# Tuning a minibinder against a cytochrome c

The target is a class IC cytochrome c from Alphaproteobacteria.

Target sequence: MYNFYKILIFVLLLFSNASYADDSAKGKLVAEGICSICHGINGIASSAGNSALVPNLIAQNKLYLIEKLNSYKNGKIEHHQMSLIAQMLSDDDIKNVAEWYSSIEIDIITEIEPLDY

Starting binder sequence: SELLQRQQQAFFAQAQNLKREGLSPEQKKEEMRETRKAFESGGSVEIHDPSSGEAAAAAEERRRRREARAAQ

Folding the sequences together gives this model.
């Protein structure tokens, strides 16, 4: 009886332990290959002087990112650059990259640690 | 930085080039990743007039590389 419970917990741990990390890891790959040259891998645009034209994505709401990317992809909103990029992304790519950028945490620190600016 | 601006312009120009090549979305993503990797090694992607023979030659070279990768 009690050994049964321990076996069940062990089996559940085997099945559940990768799901959320997998979405973010896949999202990071999409971000590295397609997004980061303009938006930065952490969602902070890295170009001085040009960053005002490219929105930061760091810690943005996941559903907002999904809705925006879908709007570019399906033509509801037109943007010269983002419409081309969004049309290359699958629905899974959109979900995963939105998870990556939305999951980045921002902490206030007393001494500024190096950020990629 | 002027280098980053030129790389961003080249990246977008490549996206426009690929739009005309009849590639699947997955193939377009692969080509964009290869373009991004070229920037990391200090290289650049040449920007060609879409109607030029140089643009056609570049498209053919991309096709050849895709076939070579698929054969591995």
């Amino acid at each position: 009886m009690y050994n049964f419970y321990k076996i069940l917990i062990f089996v559940l741990l085997l099945f559940s332990n990768a799901s959320y990390a997998d979405d973010s890891a896949k999202g990071k790959l999409v971000a590295e290959g397609i997004c980061s040259i303009c938006h930065g891998i952490n969602g902070i645009a890295s170009s001085a002087g040009n960053s005002a034209l490219v929105p930061n994505l760091i810690a943005q709401n996941k559903l907002y990112l999904i809705e925006k990317l879908n709007s570019y992809k399906n033509g509801k909103i037109e943007h010269h650059q983002m419409s081309l990029i969004a049309q290359m992304l699958s629905d899974d790519d959109i979900k995963n990259v939105a998870e990556w950028y939305s999951s980045i945490e921002i902490d206030i620190i007393t001494e500024i640690e190096p950020l990629d600016y | 930085s002027e280098l980053l601006q030129r790389q961003q312009q080249a990246f977008f120009a490549q996206a426009q080039n690929l739009k005309r090549e009849g590639l699947s979305p997955e193939q377009k993503k692969e080509e964009m990743r290869e373009t991004r990797k070229a920037f990391e090694s200090g290289g650049s992607v040449e920007i060609h007039d879409p109607s030029s023979g140089e643009a056609a030659a570049a498209a053919e070279e991309r096709r050849r590389r895709r076939e070579a990768r698929a054969a591995q």

All structures and binding effects here are predictions, drawn from computer-generated interfaces rather than from measurements.

## Design 1

What happens when the binder takes Phe12→Lys in its first helix and Lys29→Arg in its second? The calculation disfavors the pair, so the starting design remains the parent, the best so far and the basis for the next substitutions.

In the parent, Phe12 rests against the target's His80, Gln81 and Leu84, while Lys29 lies along target Ile34 and Met88 and forms a salt bridge with Asp93. The variant cannot be placed reliably. Arginine keeps its position positive, so trading an aromatic ring for a charge seems the likelier problem, though neither substitution is isolated.

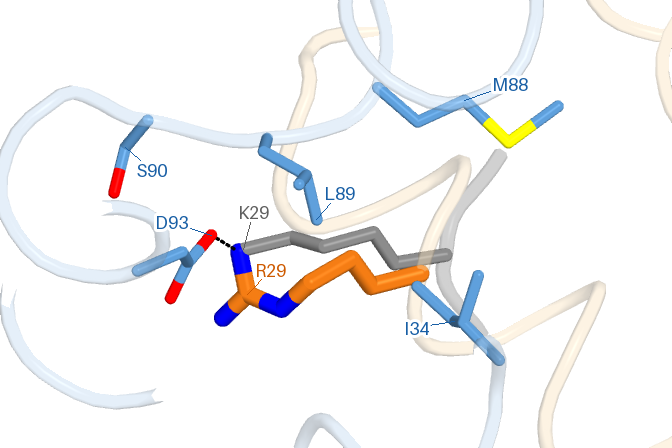
Lys29→Arg near target Ile34, Met88 and Asp93, with the old side chain gray, the new one orange and target residues blue. The close-ups each come from a single predicted structure, whose polar contacts are dashed; a bond that most other predictions lack is treated as absent in the text.

## Design 2

How do Gln7→Glu and Gln16→Arg in the first helix fare alongside Met32→Ser in the second? Together they are disfavored.

The parent's Gln7 only grazes target Ile37, Gln16 leans on Leu84, and Met32 covers the target's Ile34 and Met88. No dependable binding geometry emerges for the variant. Small, polar serine could leave that hydrophobic patch uncovered, but either new charge might also contribute.

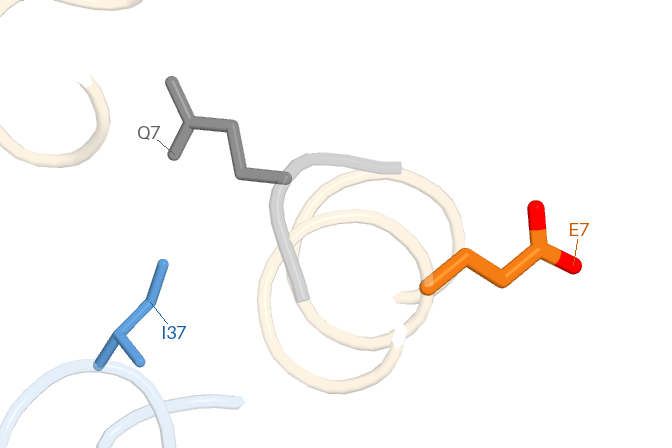
Gln7→Glu beside target Ile37, with the variant overlaid on the parent's pose.

## Design 3

What does Gln8→Ile do in the first helix? This substitution is disfavored by the calculation.

The binder's Gln8 sits against target Ile37 and Cys38 and hydrogen-bonds to the Ile37 backbone. With isoleucine, the binder's placement becomes uncertain. A branched hydrocarbon cannot make that bond, which may explain the result.

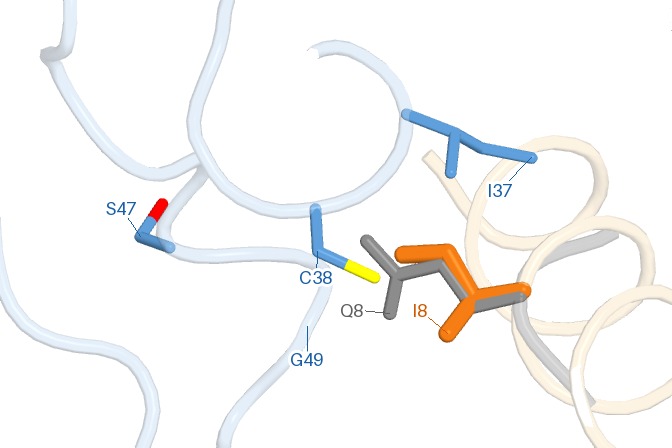
Gln8→Ile near target Ile37, Cys38, Ser47 and Gly49.

## Design 4

What about Lys29→Glu in the second helix? The calculation disfavors it.

Binder Lys29 offers its carbon chain to target Ile34 and Met88 and its positive tip to Asp93. The model finds no convincing arrangement with glutamate, plausibly because the charge reversal turns attraction to Asp93 into repulsion.

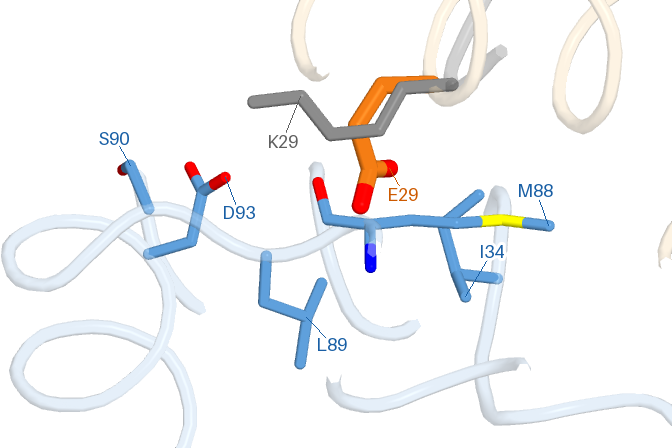
Lys29→Glu near target Ile34, Met88 and Asp93, superimposed on the parent's pose.

## Design 5

How does the first helix take Gln8→Leu? Leucine is disfavored as well.

Again the complex is poorly defined. Leucine branches farther from the backbone than isoleucine and generally suits helices better, yet it too lacks the amide that bonds to target Ile37. Taken together, the two results suggest that the hydrogen bond matters more here than added hydrophobic surface.

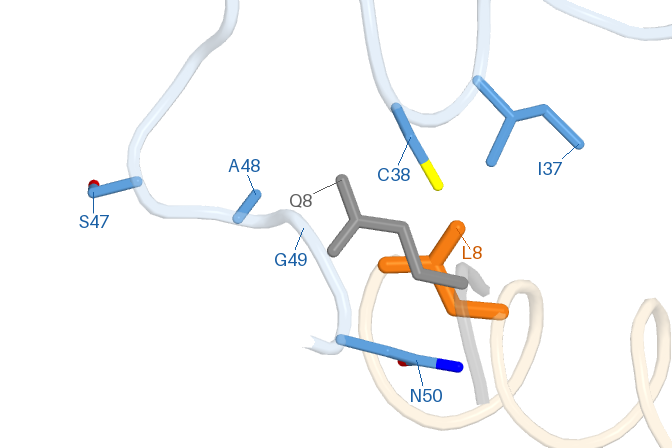
Gln8→Leu among target Ile37, Cys38, Ala48 and Gly49.

## Design 6

Where does Phe11→Met, in the first helix, leave the design? It comes out disfavored by the calculation.

The parent's Phe11 lies across target Ile34 and Ile37, whereas the methionine variant has no trustworthy docking position. Both side chains are hydrophobic, so the broad, rigid ring probably fits these isoleucines in a way that a slim, flexible chain cannot.

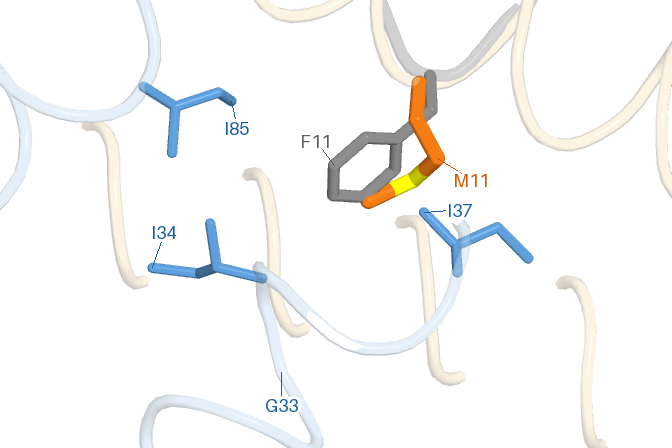
Phe11→Met facing target Gly33, Ile34, Ile37 and Ile85.

## Design 7

What follows from Pro25→Ile at the start of the second helix? The calculation is essentially indifferent, and the parent stays.

Isoleucine meets target Met88 just as proline does. Elsewhere, binder Ala15 gains contact with Met88 while binder Lys19 loses Leu84. Either nonpolar side chain seems adequate at this spot.

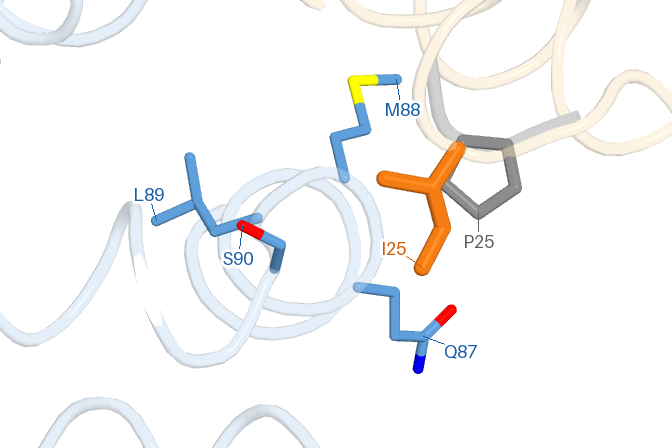
Pro25→Ile next to target Gln87, Met88 and Leu89.

## Design 8

What is the effect of Gln16→Glu in the first helix? It is favored by the calculation, and this design becomes the parent.

Glutamine rests on target Leu84. Glutamate keeps that contact and also reaches His80, lying against it and forming a hydrogen bond. A carboxylate is a good acceptor for a histidine NH, so the likely gain is a polar partnership added with almost no change in size.

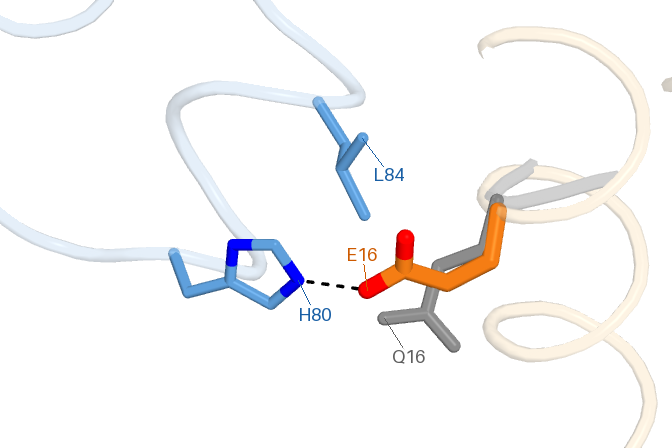
Gln16→Glu with target His80 and Leu84.

## Design 9

How does Phe12→Trp compare in the first helix? It is neither favored nor disfavored, so phenylalanine stays.

In the current parent, Phe12 is modelled against target Cys38, Gln81 and Ile85. Tryptophan keeps Gln81 and Ile85 but loses Cys38, and binder Ala15 and Glu16 lose contact with Leu84. The larger ring appears to be accommodated without offering any advantage.

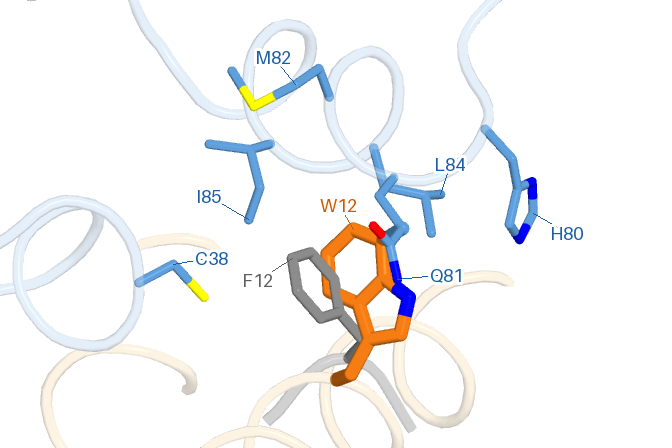
Phe12→Trp near target Cys38, Gln81, Leu84 and Ile85.

## Design 10

What comes of Gln5→Pro, early in the first helix? The calculation disfavors the substitution.

Binder Gln5 merely brushes target Gly49 and Asn50, yet the proline variant cannot be positioned with confidence. So light a contact explains little. Proline lacks a backbone NH and may distort the helix just ahead of the binder's Gln8.

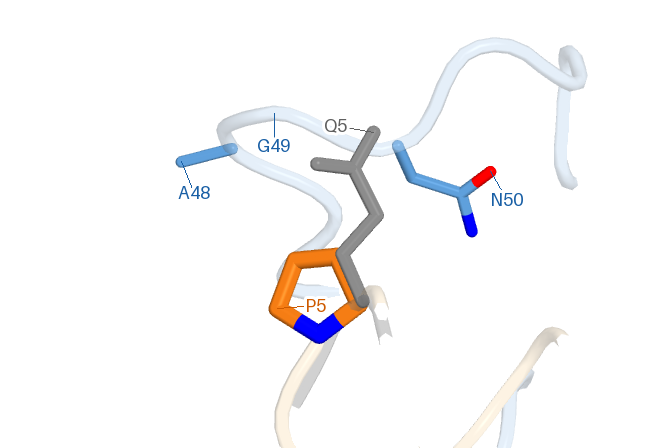
Gln5→Pro beside target Ala48, Gly49 and Asn50.

## Design 11

What if Phe11→Glu and Phe12→Gln in the first helix accompany Arg36→Pro in the second? This combination is strongly disfavored.

The parent's Phe11 covers target Ile34 and Ile37, and Phe12 meets Cys38, Gln81 and Ile85. Binder Arg36 lies over target Glu32 and Gly33, hydrogen-bonding to the Glu32 backbone. The variant yields no reliable complex. Polar groups replacing both rings and a proline inside a helix could each do harm, and their shares cannot be separated.

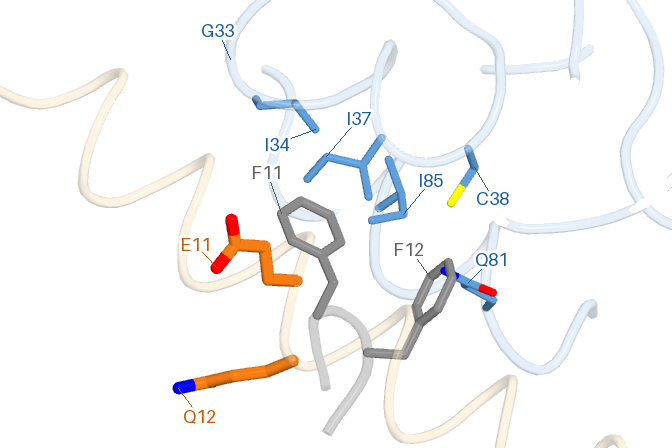
Phe11→Glu and Phe12→Gln opposite target Ile34, Ile37, Cys38, Gln81 and Ile85.

## Design 12

How does Arg36→Tyr fare in the second helix? The calculation favors it, and tyrosine is carried forward.

The binder gives up arginine's hydrogen bond to the backbone of target Glu32. Tyrosine still covers Glu32 and Gly33, extends to Ile37 and hydrogen-bonds to the target's Ser36. Glycine leaves an open patch on a helix, and a flat ring probably suits that surface well.

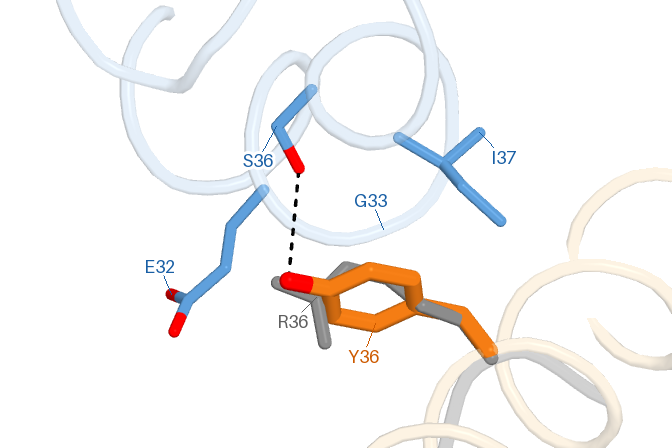
Arg36→Tyr over target Glu32, Gly33, Ser36 and Ile37.

## Design 13

What results from Gln5→His and Gln7→Tyr in the first helix, with Lys29→Phe in the second? The set is disfavored by the calculation.

Binder His5 keeps contact with target Gly49 and adds a hydrogen bond to its backbone, while Tyr7, like glutamine, hardly reaches Ile37. Binder Phe29 keeps target Ile34 and gains Val30, but loses Met88 and the Asp93 salt bridge. That bridge is a reasonable suspect, consistent with Design 4, although the substitutions act together.

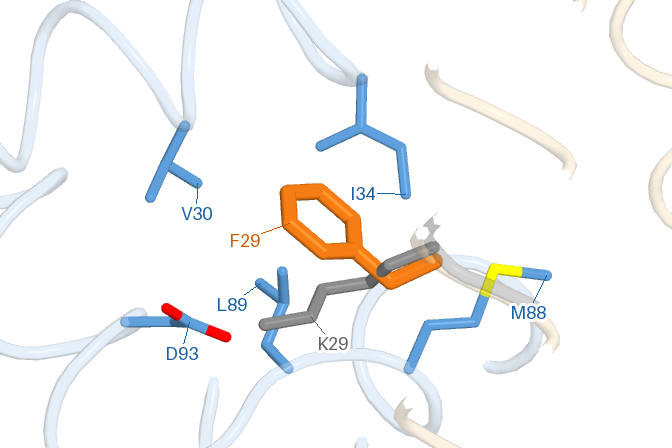
Lys29→Phe near target Val30, Ile34, Met88 and Asp93.

## Design 14

How do Gln7→Arg in the first helix, Arg33→Met in the second and Gly53→Pro in a loop work out? They are favored as a group, and all enter the parent.

Binder Met33 keeps arginine's contact with target Gly33 and adds Ile34. Arg7 only skims target Ile37, and Pro53, like the glycine it replaces, has no lasting target contact. Meanwhile binder Leu4 gains Ala48, Ala15 loses Leu84, and Lys29 loses Met88. Methionine's nonpolar fit is a plausible contributor and proline might stiffen the loop, but no substitution can be credited alone.

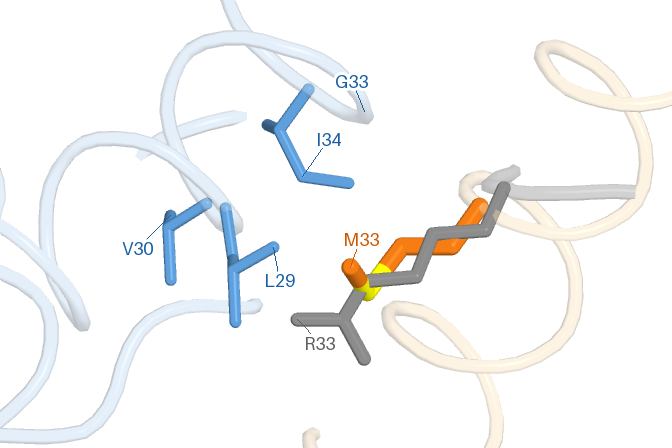
Arg33→Met facing target Leu29, Val30, Gly33 and Ile34.

## Design 15

What do Arg7→His and Phe12→Leu bring to the first helix? The calculation shows no real preference, and the parent is retained.

Histidine, like arginine, is barely within reach of target Ile37. Binder Leu12 keeps Gln81 but loses Cys38 and Ile85, and binder Leu4 loses Ala48. The thinner contact does not explain the even result, though it suggests that position 12 tolerates different hydrophobic shapes.

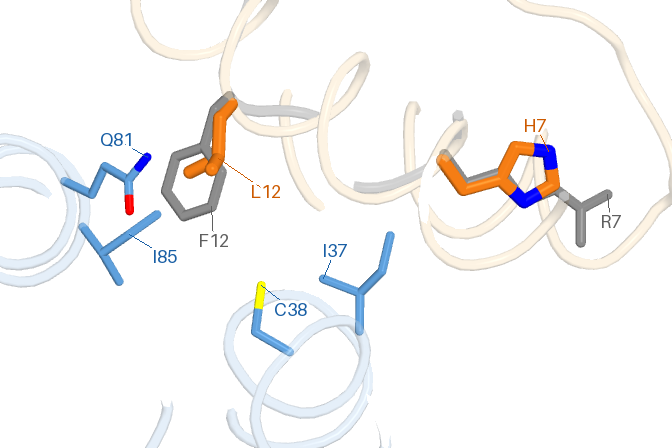
Phe12→Leu and Arg7→His near target Ile37, Cys38, Gln81 and Ile85.

## Design 16

What does Tyr36→Gly do to the second helix? Glycine is disfavored by the calculation.

In this parent, Tyr36 spans target Glu32, Gly33 and Ile37, though its hydrogen bond to Ser36 no longer appears. Glycine retains only a faint touch on Gly33. This supports the idea that the ring's coverage matters, although glycine may also loosen the helix.

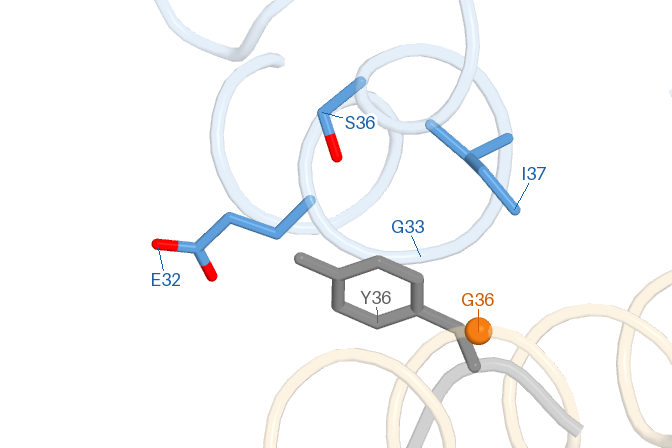
Tyr36→Gly opposite target Glu32, Gly33, Ser36 and Ile37.

## Design 17

How do Ser1→Phe at the N-terminus, Arg7→Phe in the first helix and Pro25→Leu in the second perform? The calculation disfavors them by a wide margin.

The parent's Ser1 and Arg7 just graze target Ala48 and Ile37, respectively, while Pro25 sits on Met88. The variant has no well-defined placement. Isoleucine is tolerated at position 25, so the added peripheral rings may be involved, but the contacts do not reveal the cause.

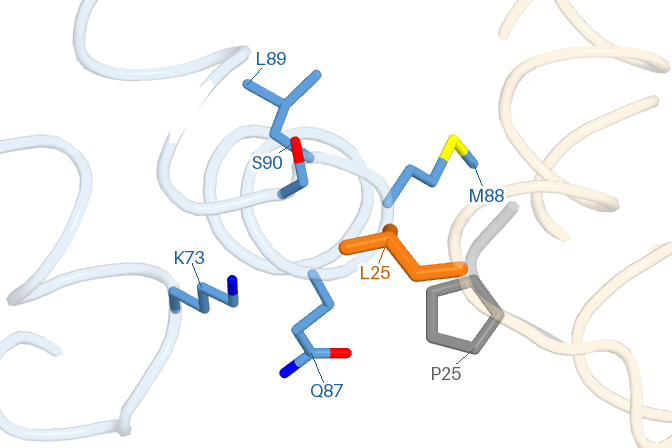
Pro25→Leu near target Gln87, Met88 and Leu89, with the variant overlaid on the parent's pose.

## Design 18

What about Pro25→Ala in the second helix with Ala55→Tyr in the third? This pair is favored by the calculation and becomes the parent.

Binder Ala25 preserves the contact with target Met88, position 55 stays clear of the target with either residue, and binder Leu4 loses Ala48. These contacts do not account for the gain. An effect on the binder's own fold is possible from either substitution.

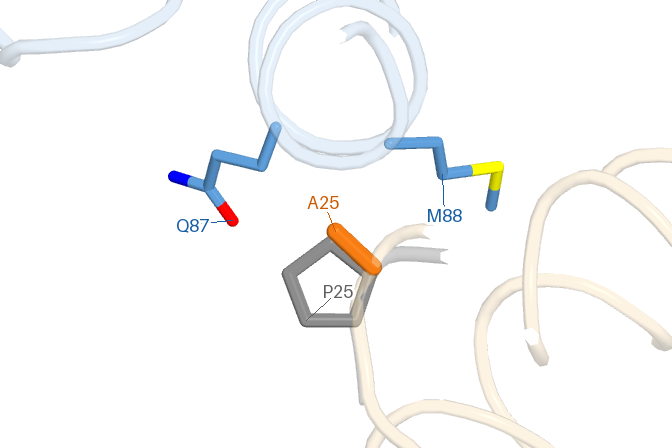
Pro25→Ala beside target Gln87 and Met88.

## Design 19

How do Ala13→Arg, Thr35→Met and Ala58→Gly, one in each helix, turn out? They are disfavored, and the parent stands.

None of these positions has steady contact with the target before or after, yet binder Glu16 loses Leu84. The effect is presumably indirect, perhaps a helix weakened by glycine or a shift in how the helices sit together.

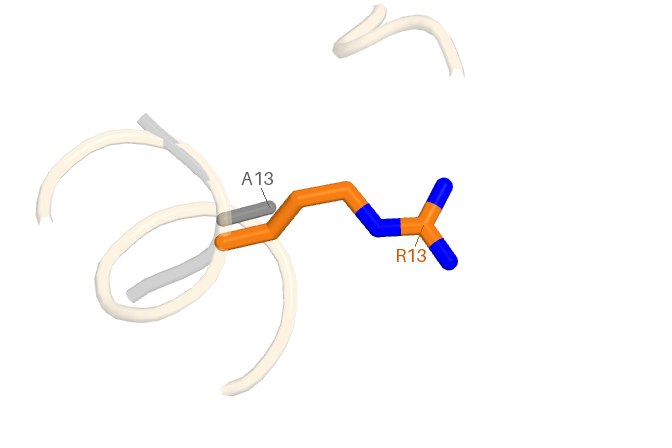
Ala13→Arg, with no target residue near enough to be drawn.

## The resulting binder

Design 18 is the best overall. It carries Gln7→Arg, Gln16→Glu, Pro25→Ala, Arg33→Met, Arg36→Tyr, Gly53→Pro and Ala55→Tyr. The calculation strongly favors it over the starting design and models its interface with confidence.

Final binder sequence: SELLQRRQQAFFAQAENLKREGLSAEQKKEEMMETYKAFESGGSVEIHDPSSPEYAAAAEERRRRREARAAQ

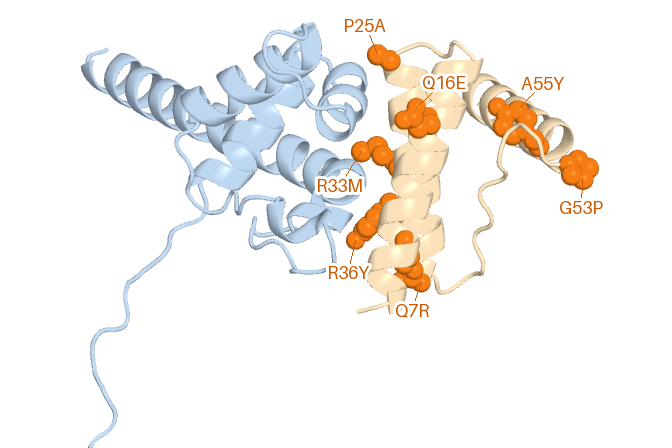
The whole final complex, with the target pale blue, the binder pale orange and side chains that differ from the start as orange spheres.

## What this target wants

The predictions favor hydrophobic coverage of the target's helices. On the binder, that means phenylalanine at position 11 against Ile34 and Ile37, a sizable nonpolar residue at 12 near Gln81, and tyrosine at 36 across target Glu32, Gly33 and Ile37. Binder Met32 and Ala25 meet target Met88, while Met33 and Phe39 extend the coverage of Ile34 and Ile37, though none of these is tested in isolation.

Around this surface, the predictions favor specific polar partners: binder Gln8 for the target's Ile37 backbone, Glu16 for His80, and Lys29 for Asp93.

They argue against swapping Gln8 for a branched hydrocarbon, reversing the charge at 29, replacing Phe11 with methionine, reducing position 36 to glycine, or putting proline at 5. Binder Glu26 and Glu40 remain close to like charges on target Asp93 and Glu32, respectively, and whether relieving that would improve predicted binding is untested.